Client: The target is a "sensors of blue-light using FAD" protein from Acetobacteraceae, possibly just one domain of it.

Target sequence: MMPHEGGGGGRGGLFALSYVSRAVEPDSGSLHRVAREIAEHAGARNGSVCLTGALCLGDGCFAQVLEGPGPAVLDTFDRILLDPRHRDVRLLEFVPIASRRFAGRSMAFSGELAPGILAGAAVEHRLMERLGRGSVAHQAQVIATAMEAGLRPIA

Starting binder sequence: MSKREKLLNLLKETARQMLEYYEENGDEFPPFFDDDPDNDELRRGFEERFMDIYFEKLKEFYKEVENE

The two are predicted to dock like this:
Amino acid sequence: MMPHEGGGGGRGGLFALSYVSRAVEPDSGSLHRVAREIAEHAGARNGSVCLTGALCLGDGCFAQVLEGPGPAVLDTFDRILLDPRHRDVRLLEFVPIASRRFAGRSMAFSGELAPGILAGAAVEHRLMERLGRGSVAHQAQVIATAMEAGLRPIA
Amino acid sequence: MSKREKLLNLLKETARQMLEYYEENGDEFPPFFDDDPDNDELRRGFEERFMDIYFEKLKEFYKEVENE
Repeated sequence: MMPHEGGGGGRGGLFALSYVSRAVEPDSGSLHRVAREIAEHAGARNGSVCLTGALCLGDGCFAQVLEGPGPAVLDTFDRILLDPRHRDVRLLEFVPIASRRFAGRSMAFSGELAPGILAGAAVEHRLMERLGRGSVAHQAQVIATAMEAGLRPIA
Repeated sequence: MSKREKLLNLLKETARQMLEYYEENGDEFPPFFDDDPDNDELRRGFEERFMDIYFEKLKEFYKEVENE
């Protein structure tokens, strides 16, 4: 039987968190470079706390998926919320998962997604009240699938 | 407290309450999921709970913004 060591610490579950946000235009350089820098810095930190995930850019937005022990994901999200390089964060998902979608990647950079994907997920608060829960969950899945498709093979 | 700070706290509290819910109810969520339909219903239950928490907090947030 395979060991059940994927959740960390013996307490808490393996969680996935995803969000979309509005990127802040940098004073110099490009959003693409900013996004790559965010992913690089997150990757360096994530390895020490058992987090995996991906970050993408599109439609002037960032989106990110974080996977790992629930407390570690939450602590990292607290830091993400304070990052001045984006605003208007919209949480799409924070739920337990059985396995990591981005295993082996502390924080991959998926690049720029096709037009419309992140804009469609950057739901206004009023719209979320009207569309209900299924719409947001679907958008989280669409984004995660597009991020995975944009990644280079590990080996 | 500013509107931005209230929204950030809302997001943090949503995630924290979801973690608490899992700690109280997660013993039934197996670490190695397969394509069993019962696992899909369990997953949906956690997704519904997340949305219940989040929309309740969003509704409260917008009531406060309208009263200011």

Consultant: All structures and effects on binding discussed here are computational predictions, not measurements.

Client: The first candidate has the binder mutation L8->R. L8, in the first helix, rests against the target's L81. What happens?

Consultant: It is predicted to impair binding severely, and the binder has no reliable placement on the target. A charged side chain probably cannot replace the leucine-to-leucine contact.

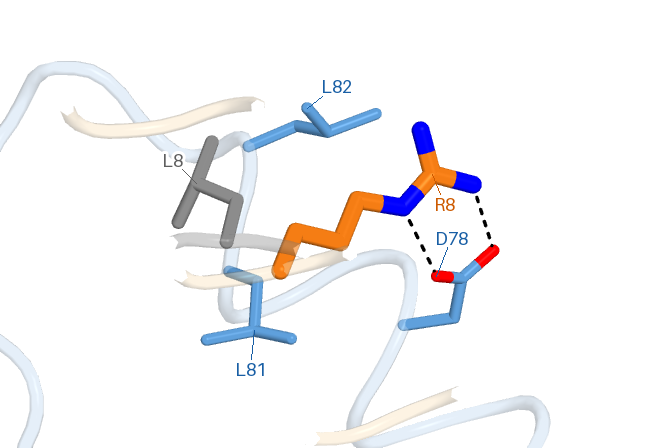
L8->R beside target D78, L81 and L82, with the old side chain gray, the new one orange and target residues blue. Dashes in these pictures mark polar contacts in a single prediction; the discussion ignores those that don't recur across predictions.

Client: What about F50->Q? This second-helix phenylalanine lies across the target strand from L91 to F94.

Consultant: That is expected to reduce affinity sharply, leaving no dependable model of the complex. Glutamine is polar and lacks the broad ring that seems to cover this stretch.

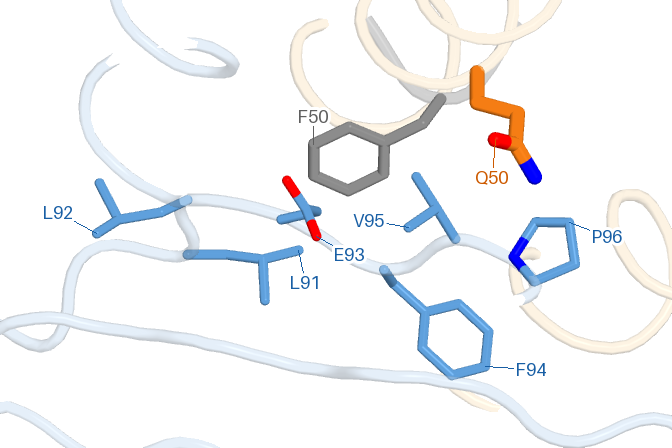
F50->Q with target residues L91 through P96.

Client: And E66->D, near the end of the second helix, where the glutamate has no consistent target partner?

Consultant: The mutation is predicted to be beneficial, so this candidate becomes the current lead. D66 has no consistent partner either, while the binder's loop residue F32 moves from target H4 to P96 and I97. The local contacts don't explain the gain.

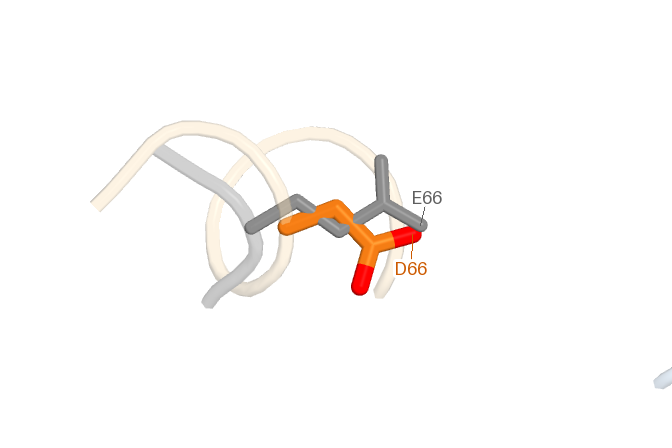
E66->D, with no target residue close enough to be drawn.

Client: Next come R4->V and D27->K together. R4 in the first helix makes no lasting contact, and D27 in the loop only grazes target R11.

Consultant: The pair is predicted to diminish binding greatly, and no clear bound arrangement emerges. Lysine might be repelled by target R11, or valine might weaken the helix, but the two effects cannot be separated.

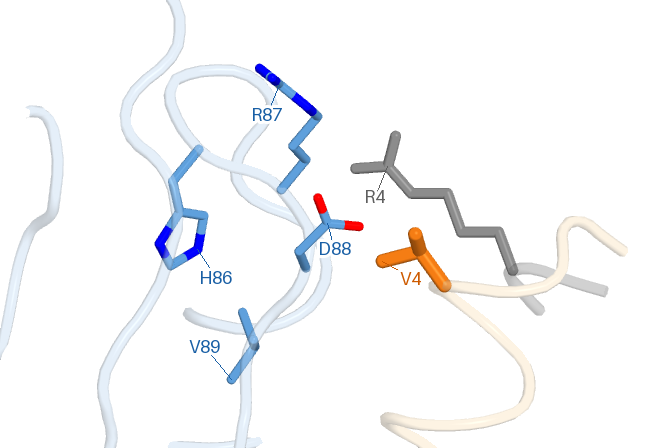
R4->V near target H86, R87, D88 and V89, with the candidate laid onto the earlier design's pose.

Client: How does K12->R fare? The first-helix lysine lies against target D78 and L81.

Consultant: It is predicted to be neutral, and the current lead keeps its lysine. Arginine retains those contacts and forms a salt bridge with D78, but binder L8 loses target L81 and binder E47 loses target A137. The gain and losses may cancel.

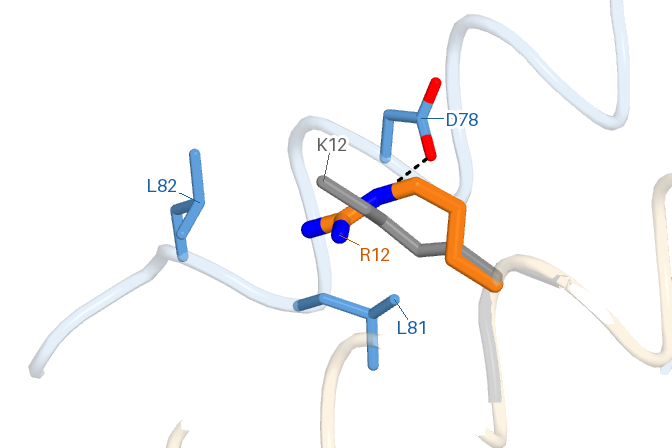
K12->R with target D78, L81 and L82.

Client: Its neighbor L11 nestles among target F77, L81 and V89. What does L11->Y do?

Consultant: Predicted binding suffers badly, and the binder's position becomes uncertain. This hydrophobic patch seems suited to leucine, with little room for a larger ring bearing a hydroxyl.

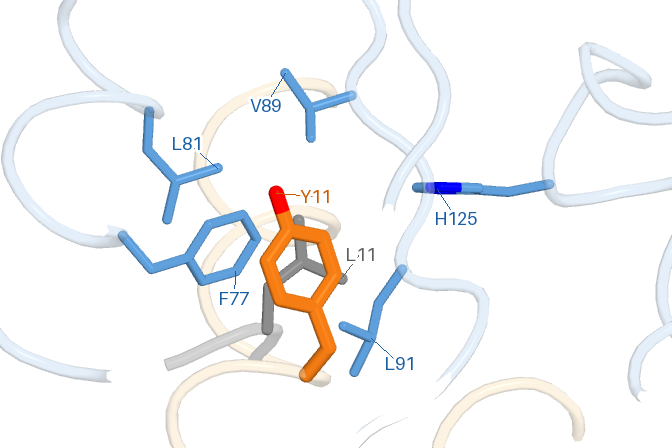
L11->Y with target F77, L81, V89, L91 and H125.

Client: What about R16->F, where the first-helix arginine leans on target L74?

Consultant: The swap is predicted to be strongly deleterious, with no trustworthy docking. A leucine contact alone doesn't explain this. Perhaps the position needs a flexible chain whose charged tip can reach water.

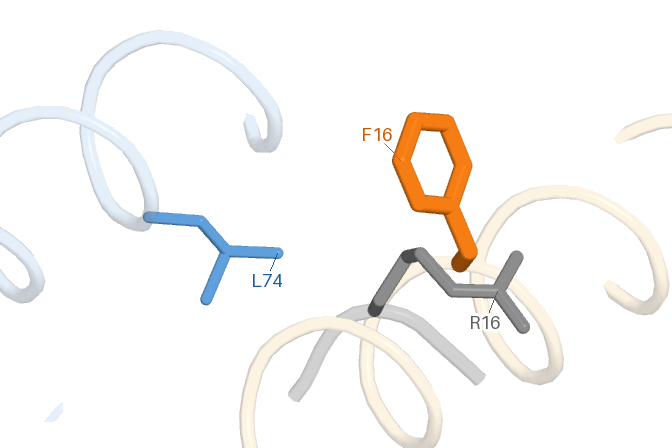
R16->F beside target L74.

Client: Suppose F50, over the target's L91 to F94, is mutated as F50->G.

Consultant: That is expected to reduce affinity drastically, and the complex cannot be modelled with confidence. Glycine removes the side chain and favors helices poorly. Together with the glutamine result, this suggests the ring is an anchor.

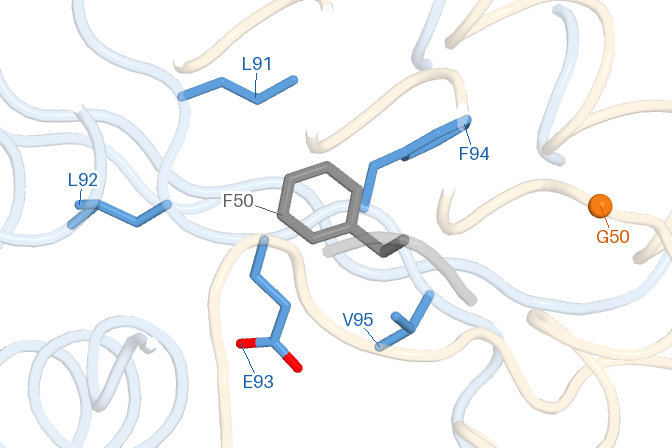
F50->G with target L91 through V95, the candidate laid onto the earlier design's pose.

Client: Now Y22->L with P31->N. Y22, late in the first helix, touches target G9, G13, F15 and P96. P31 in the loop has no regular partner.

Consultant: Together they are predicted to impair binding heavily, without a settled binding mode. Leucine may cover F15 and P96 less well than a ring, or losing proline may loosen the loop. Either could be responsible.

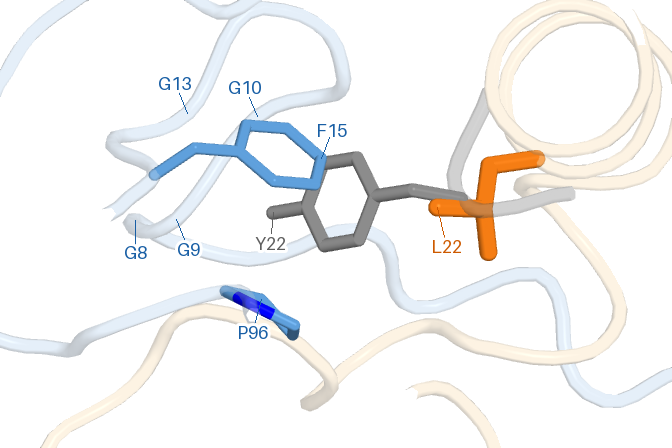
Y22->L with target G8, G9, G10, G13, F15 and P96.

Client: And L11->K, at the leucine that meets target F77, L81 and V89?

Consultant: A large loss of affinity is expected. K11 holds no lasting contact and the binder repositions, with its R43 reaching target V95 while its M18 leaves target F94. Burying a charge here is probably costly. Like tyrosine, lysine appears to suit this patch much less than a compact nonpolar side chain.

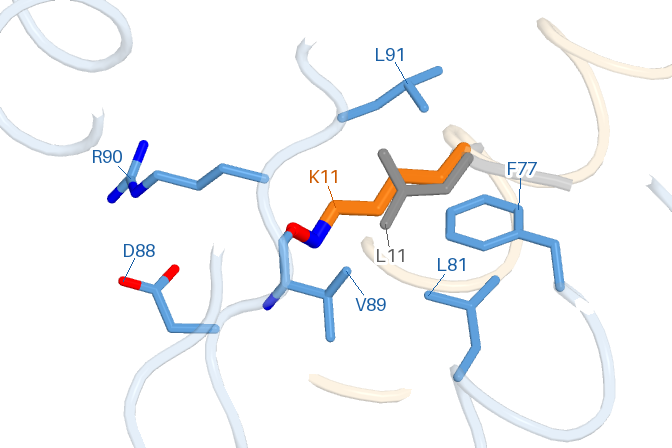
L11->K with target F77, L81 and D88 through L91.

Client: Another candidate combines L7->Y and Y22->F in the first helix. L7 has no stable contact, and Y22 touches target G9, G13, F15 and P96.

Consultant: This is predicted to boost binding, and both mutations enter the current lead. Y7 hydrogen-bonds to the backbone of target V89, while F22 keeps G13, F15 and P96 and exchanges G9 for G12. Binder L19 gains target L74, and binder F29 takes over from F32 at target P96 and I97. The new hydrogen bond may help, as may a less polar ring at 22, but neither is isolated.

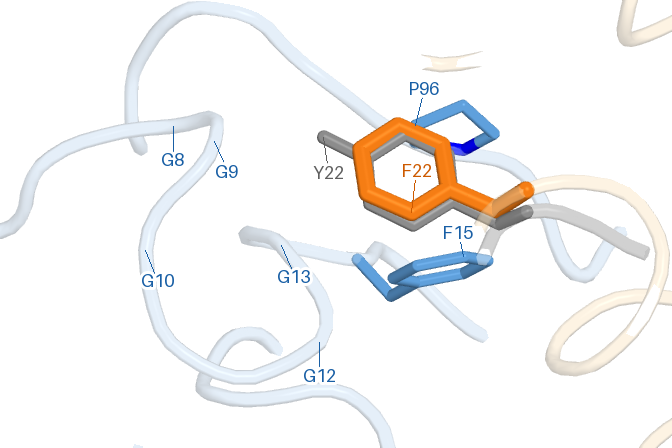
Y22->F with target G8, G9, G10, G12, G13, F15 and P96.

Client: What of L19->A? This first-helix leucine sits among target F15, G70, L74 and F94.

Consultant: It is predicted to diminish binding substantially. Alanine only brushes F15, L74 and F94, and binder P30 loses target A98. The small side chain probably leaves a hydrophobic hollow unfilled.

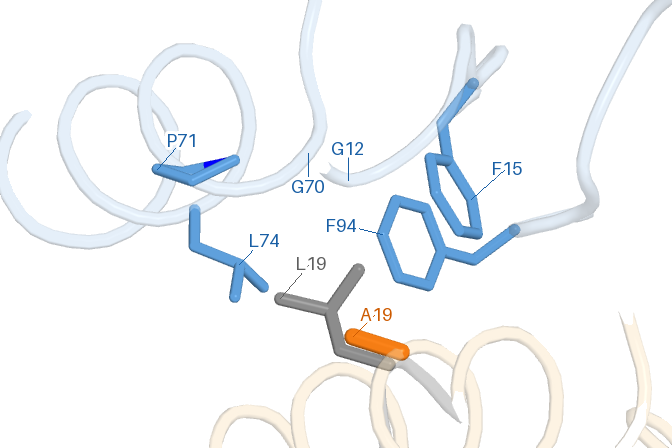
L19->A with target G12, F15, G70, P71, L74 and F94.

Client: Consider F29->I, F50->W and K59->M together. Loop residue F29 contacts target P96 and I97, F50 spans target L91 to V95, and K59 in the second helix just reaches target M128.

Consultant: The combination is predicted to be highly deleterious. The binder sits differently, with W50 touching only target L91 and L92, I29 skimming P96, and M59 skimming E129. Tryptophan may be too bulky to lie along the strand as phenylalanine does, though the other mutations could share the blame.

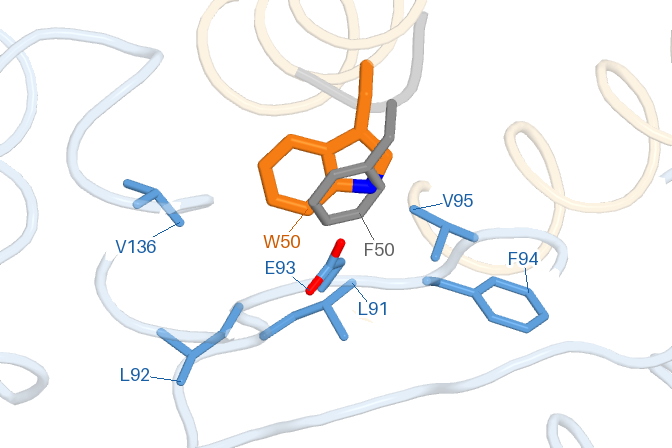
F50->W with target L91 through V95 and V136.

Client: How about L8->E with L58->G? L8 contacts target L81, while L58 in the second helix has no persistent partner.

Consultant: Expected affinity falls steeply, and no convincing complex forms in the prediction. As with arginine, a charge at 8 probably suits L81 poorly, but glycine could also destabilize the second helix.

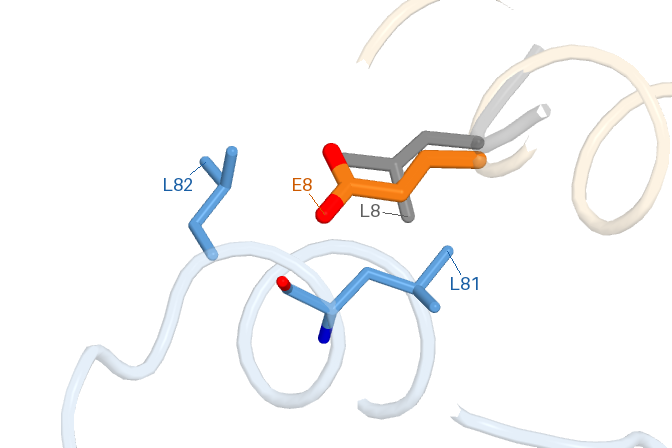
L8->E beside target L81 and L82.

Client: Next is A15->L with Y62->K. A15 in the first helix faces target F94, and Y62 in the second lies against target R126.

Consultant: These are predicted to impair binding markedly. L15 reaches target L74, F77 and F94, but K62 has no lasting partner and the binder moves. Its R16 gains salt bridges to target D75 and D78, while its L11 loses target V89 and its F29 loses P96 and I97. Leucine may wedge the helix out of place, or lysine may be repelled by R126. Either way, the new contacts don't compensate.

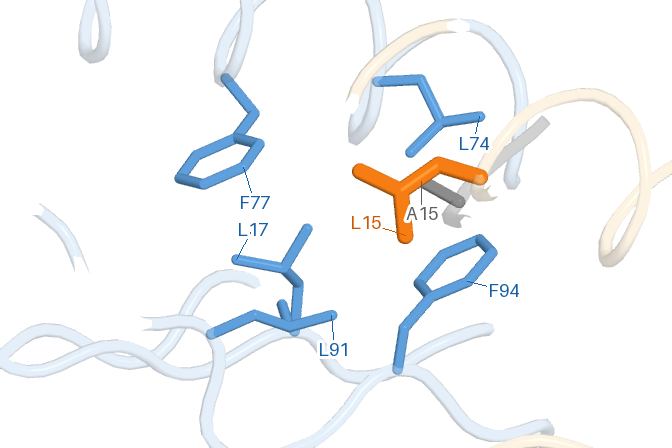
A15->L with target L17, L74, F77, L91 and F94.

Client: What happens with K12->P and F22->Y? K12 touches target D78 and L81, and F22 touches target G12, G13, F15 and P96.

Consultant: They are expected to reduce affinity greatly, and the binder's placement is unresolved. Earlier leads accommodate tyrosine at 22, so the likelier cause is proline disrupting the middle of the first helix.

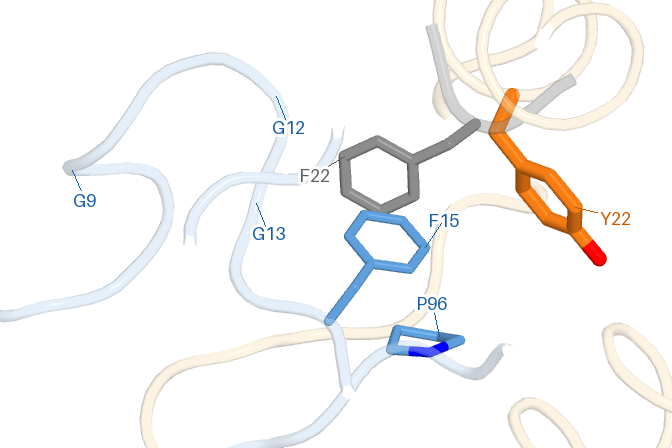
F22->Y with target G9, G12, G13, F15 and P96.

Client: And A15->R, L58->K and D66->N? A15 faces target F94, L58 has no regular contact, and in the current lead D66 forms a salt bridge with target R126.

Consultant: A severe drop in binding is predicted, with no credible bound structure. Arginine probably crowds the nonpolar space beside F94, asparagine gives up the charge that pairs with R126, and lysine adds positive charge nearby. Their separate contributions are unknown.

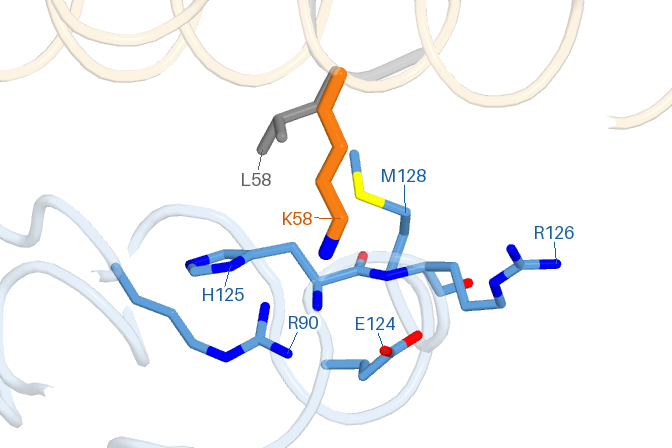
L58->K with target R90, E124, H125, R126 and M128, the candidate laid onto the earlier design's pose.

Client: What does L19->W do at the site formed by target F15, G70, L74 and F94?

Consultant: It is predicted to diminish binding, though less than alanine. W19 keeps target F15, G70 and L74 and adds P71, but loses F94, and binder P30 loses target A98. Size seems to matter in both directions, with leucine the closest fit of the three.

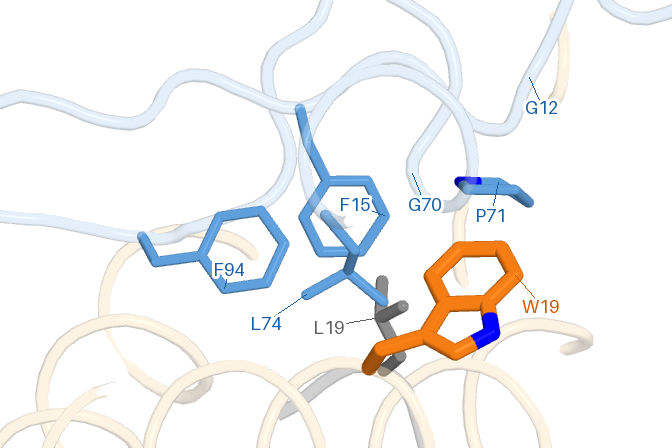
L19->W with target G12, F15, G70, P71, L74 and F94.

Client: Now D34->P, F46->A and E47->Q. Loop residue D34 has no consistent contact. In the second helix, F46 touches target P96, and E47 sits near the like-charged target E93.

Consultant: This set is predicted to improve binding and becomes the current lead. P34 meets target I97 and A46 meets target V95. Q47 lies against target E93 and A137 and hydrogen-bonds to the backbone of L92. The binder resettles, with its A15 gaining target F77 and its P31 replacing F29 at target P96 and I97. Relieved repulsion, a stiffer loop and less bulk at 46 could all contribute, but none can be credited alone.

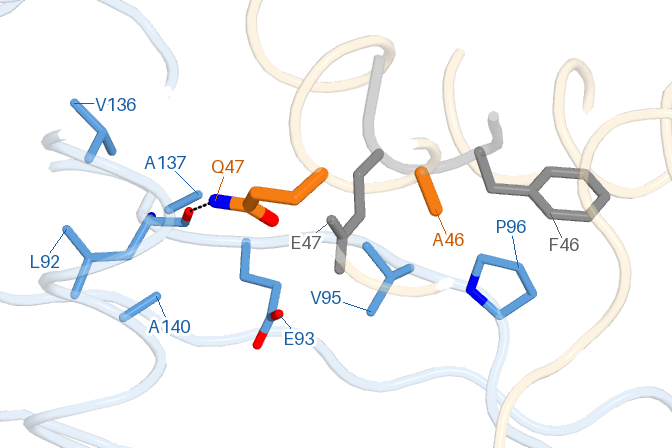
E47->Q and F46->A with target L92, E93, V95, P96, V136, A137 and A140.

Client: Which design is best overall?

Consultant: That one, carrying L7->Y, Y22->F, D34->P, F46->A, E47->Q and E66->D. It is expected to enhance affinity greatly over the start, and its interface is modelled with confidence.

Final binder sequence: MSKREKYLNLLKETARQMLEYFEENGDEFPPFFPDDPDNDELRRGAQERFMDIYFEKLKEFYKEVDNE

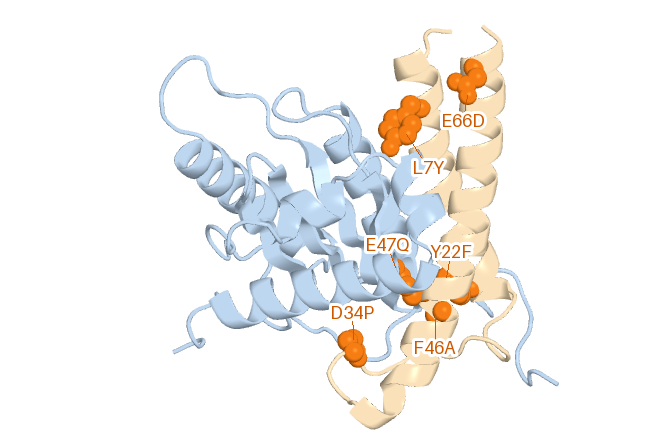
The whole final complex, with the target pale blue, the binder pale orange and side chains that differ from the start as orange spheres.

Client: So what does this target want from a binder?

Consultant: The predictions favor a closely fitted hydrophobic core. The binder's first helix supplies L8 against target L81, L11 against F77, L81 and V89, and L19 against F15, L74 and F94. Its second helix lays F50 along the target's L91 to F94. Single mutations support these positions most directly, along with R16 beside target L74. A small residue at 15 and an aromatic ring at 22 also appear preferred, though that evidence comes from combined mutations.

Around the core, the best model favors matched polar partners. Binder Y7, Q47 and Y54 hydrogen-bond to the target backbone at V89, L92 and L91, respectively. Binder D35, D52 and D66 pair with target R101, R133 and R126, and the binder loop from P31 to P34 follows target V95 to S99. Either lysine or arginine suits binder position 12.

The predictions argue against charge at binder positions 8 and 11, tyrosine at 11, phenylalanine at 16, a much smaller or larger residue at 19, and loss of the ring at 50. Less directly, they discourage proline or glycine within the helices and an acidic side chain next to target E93.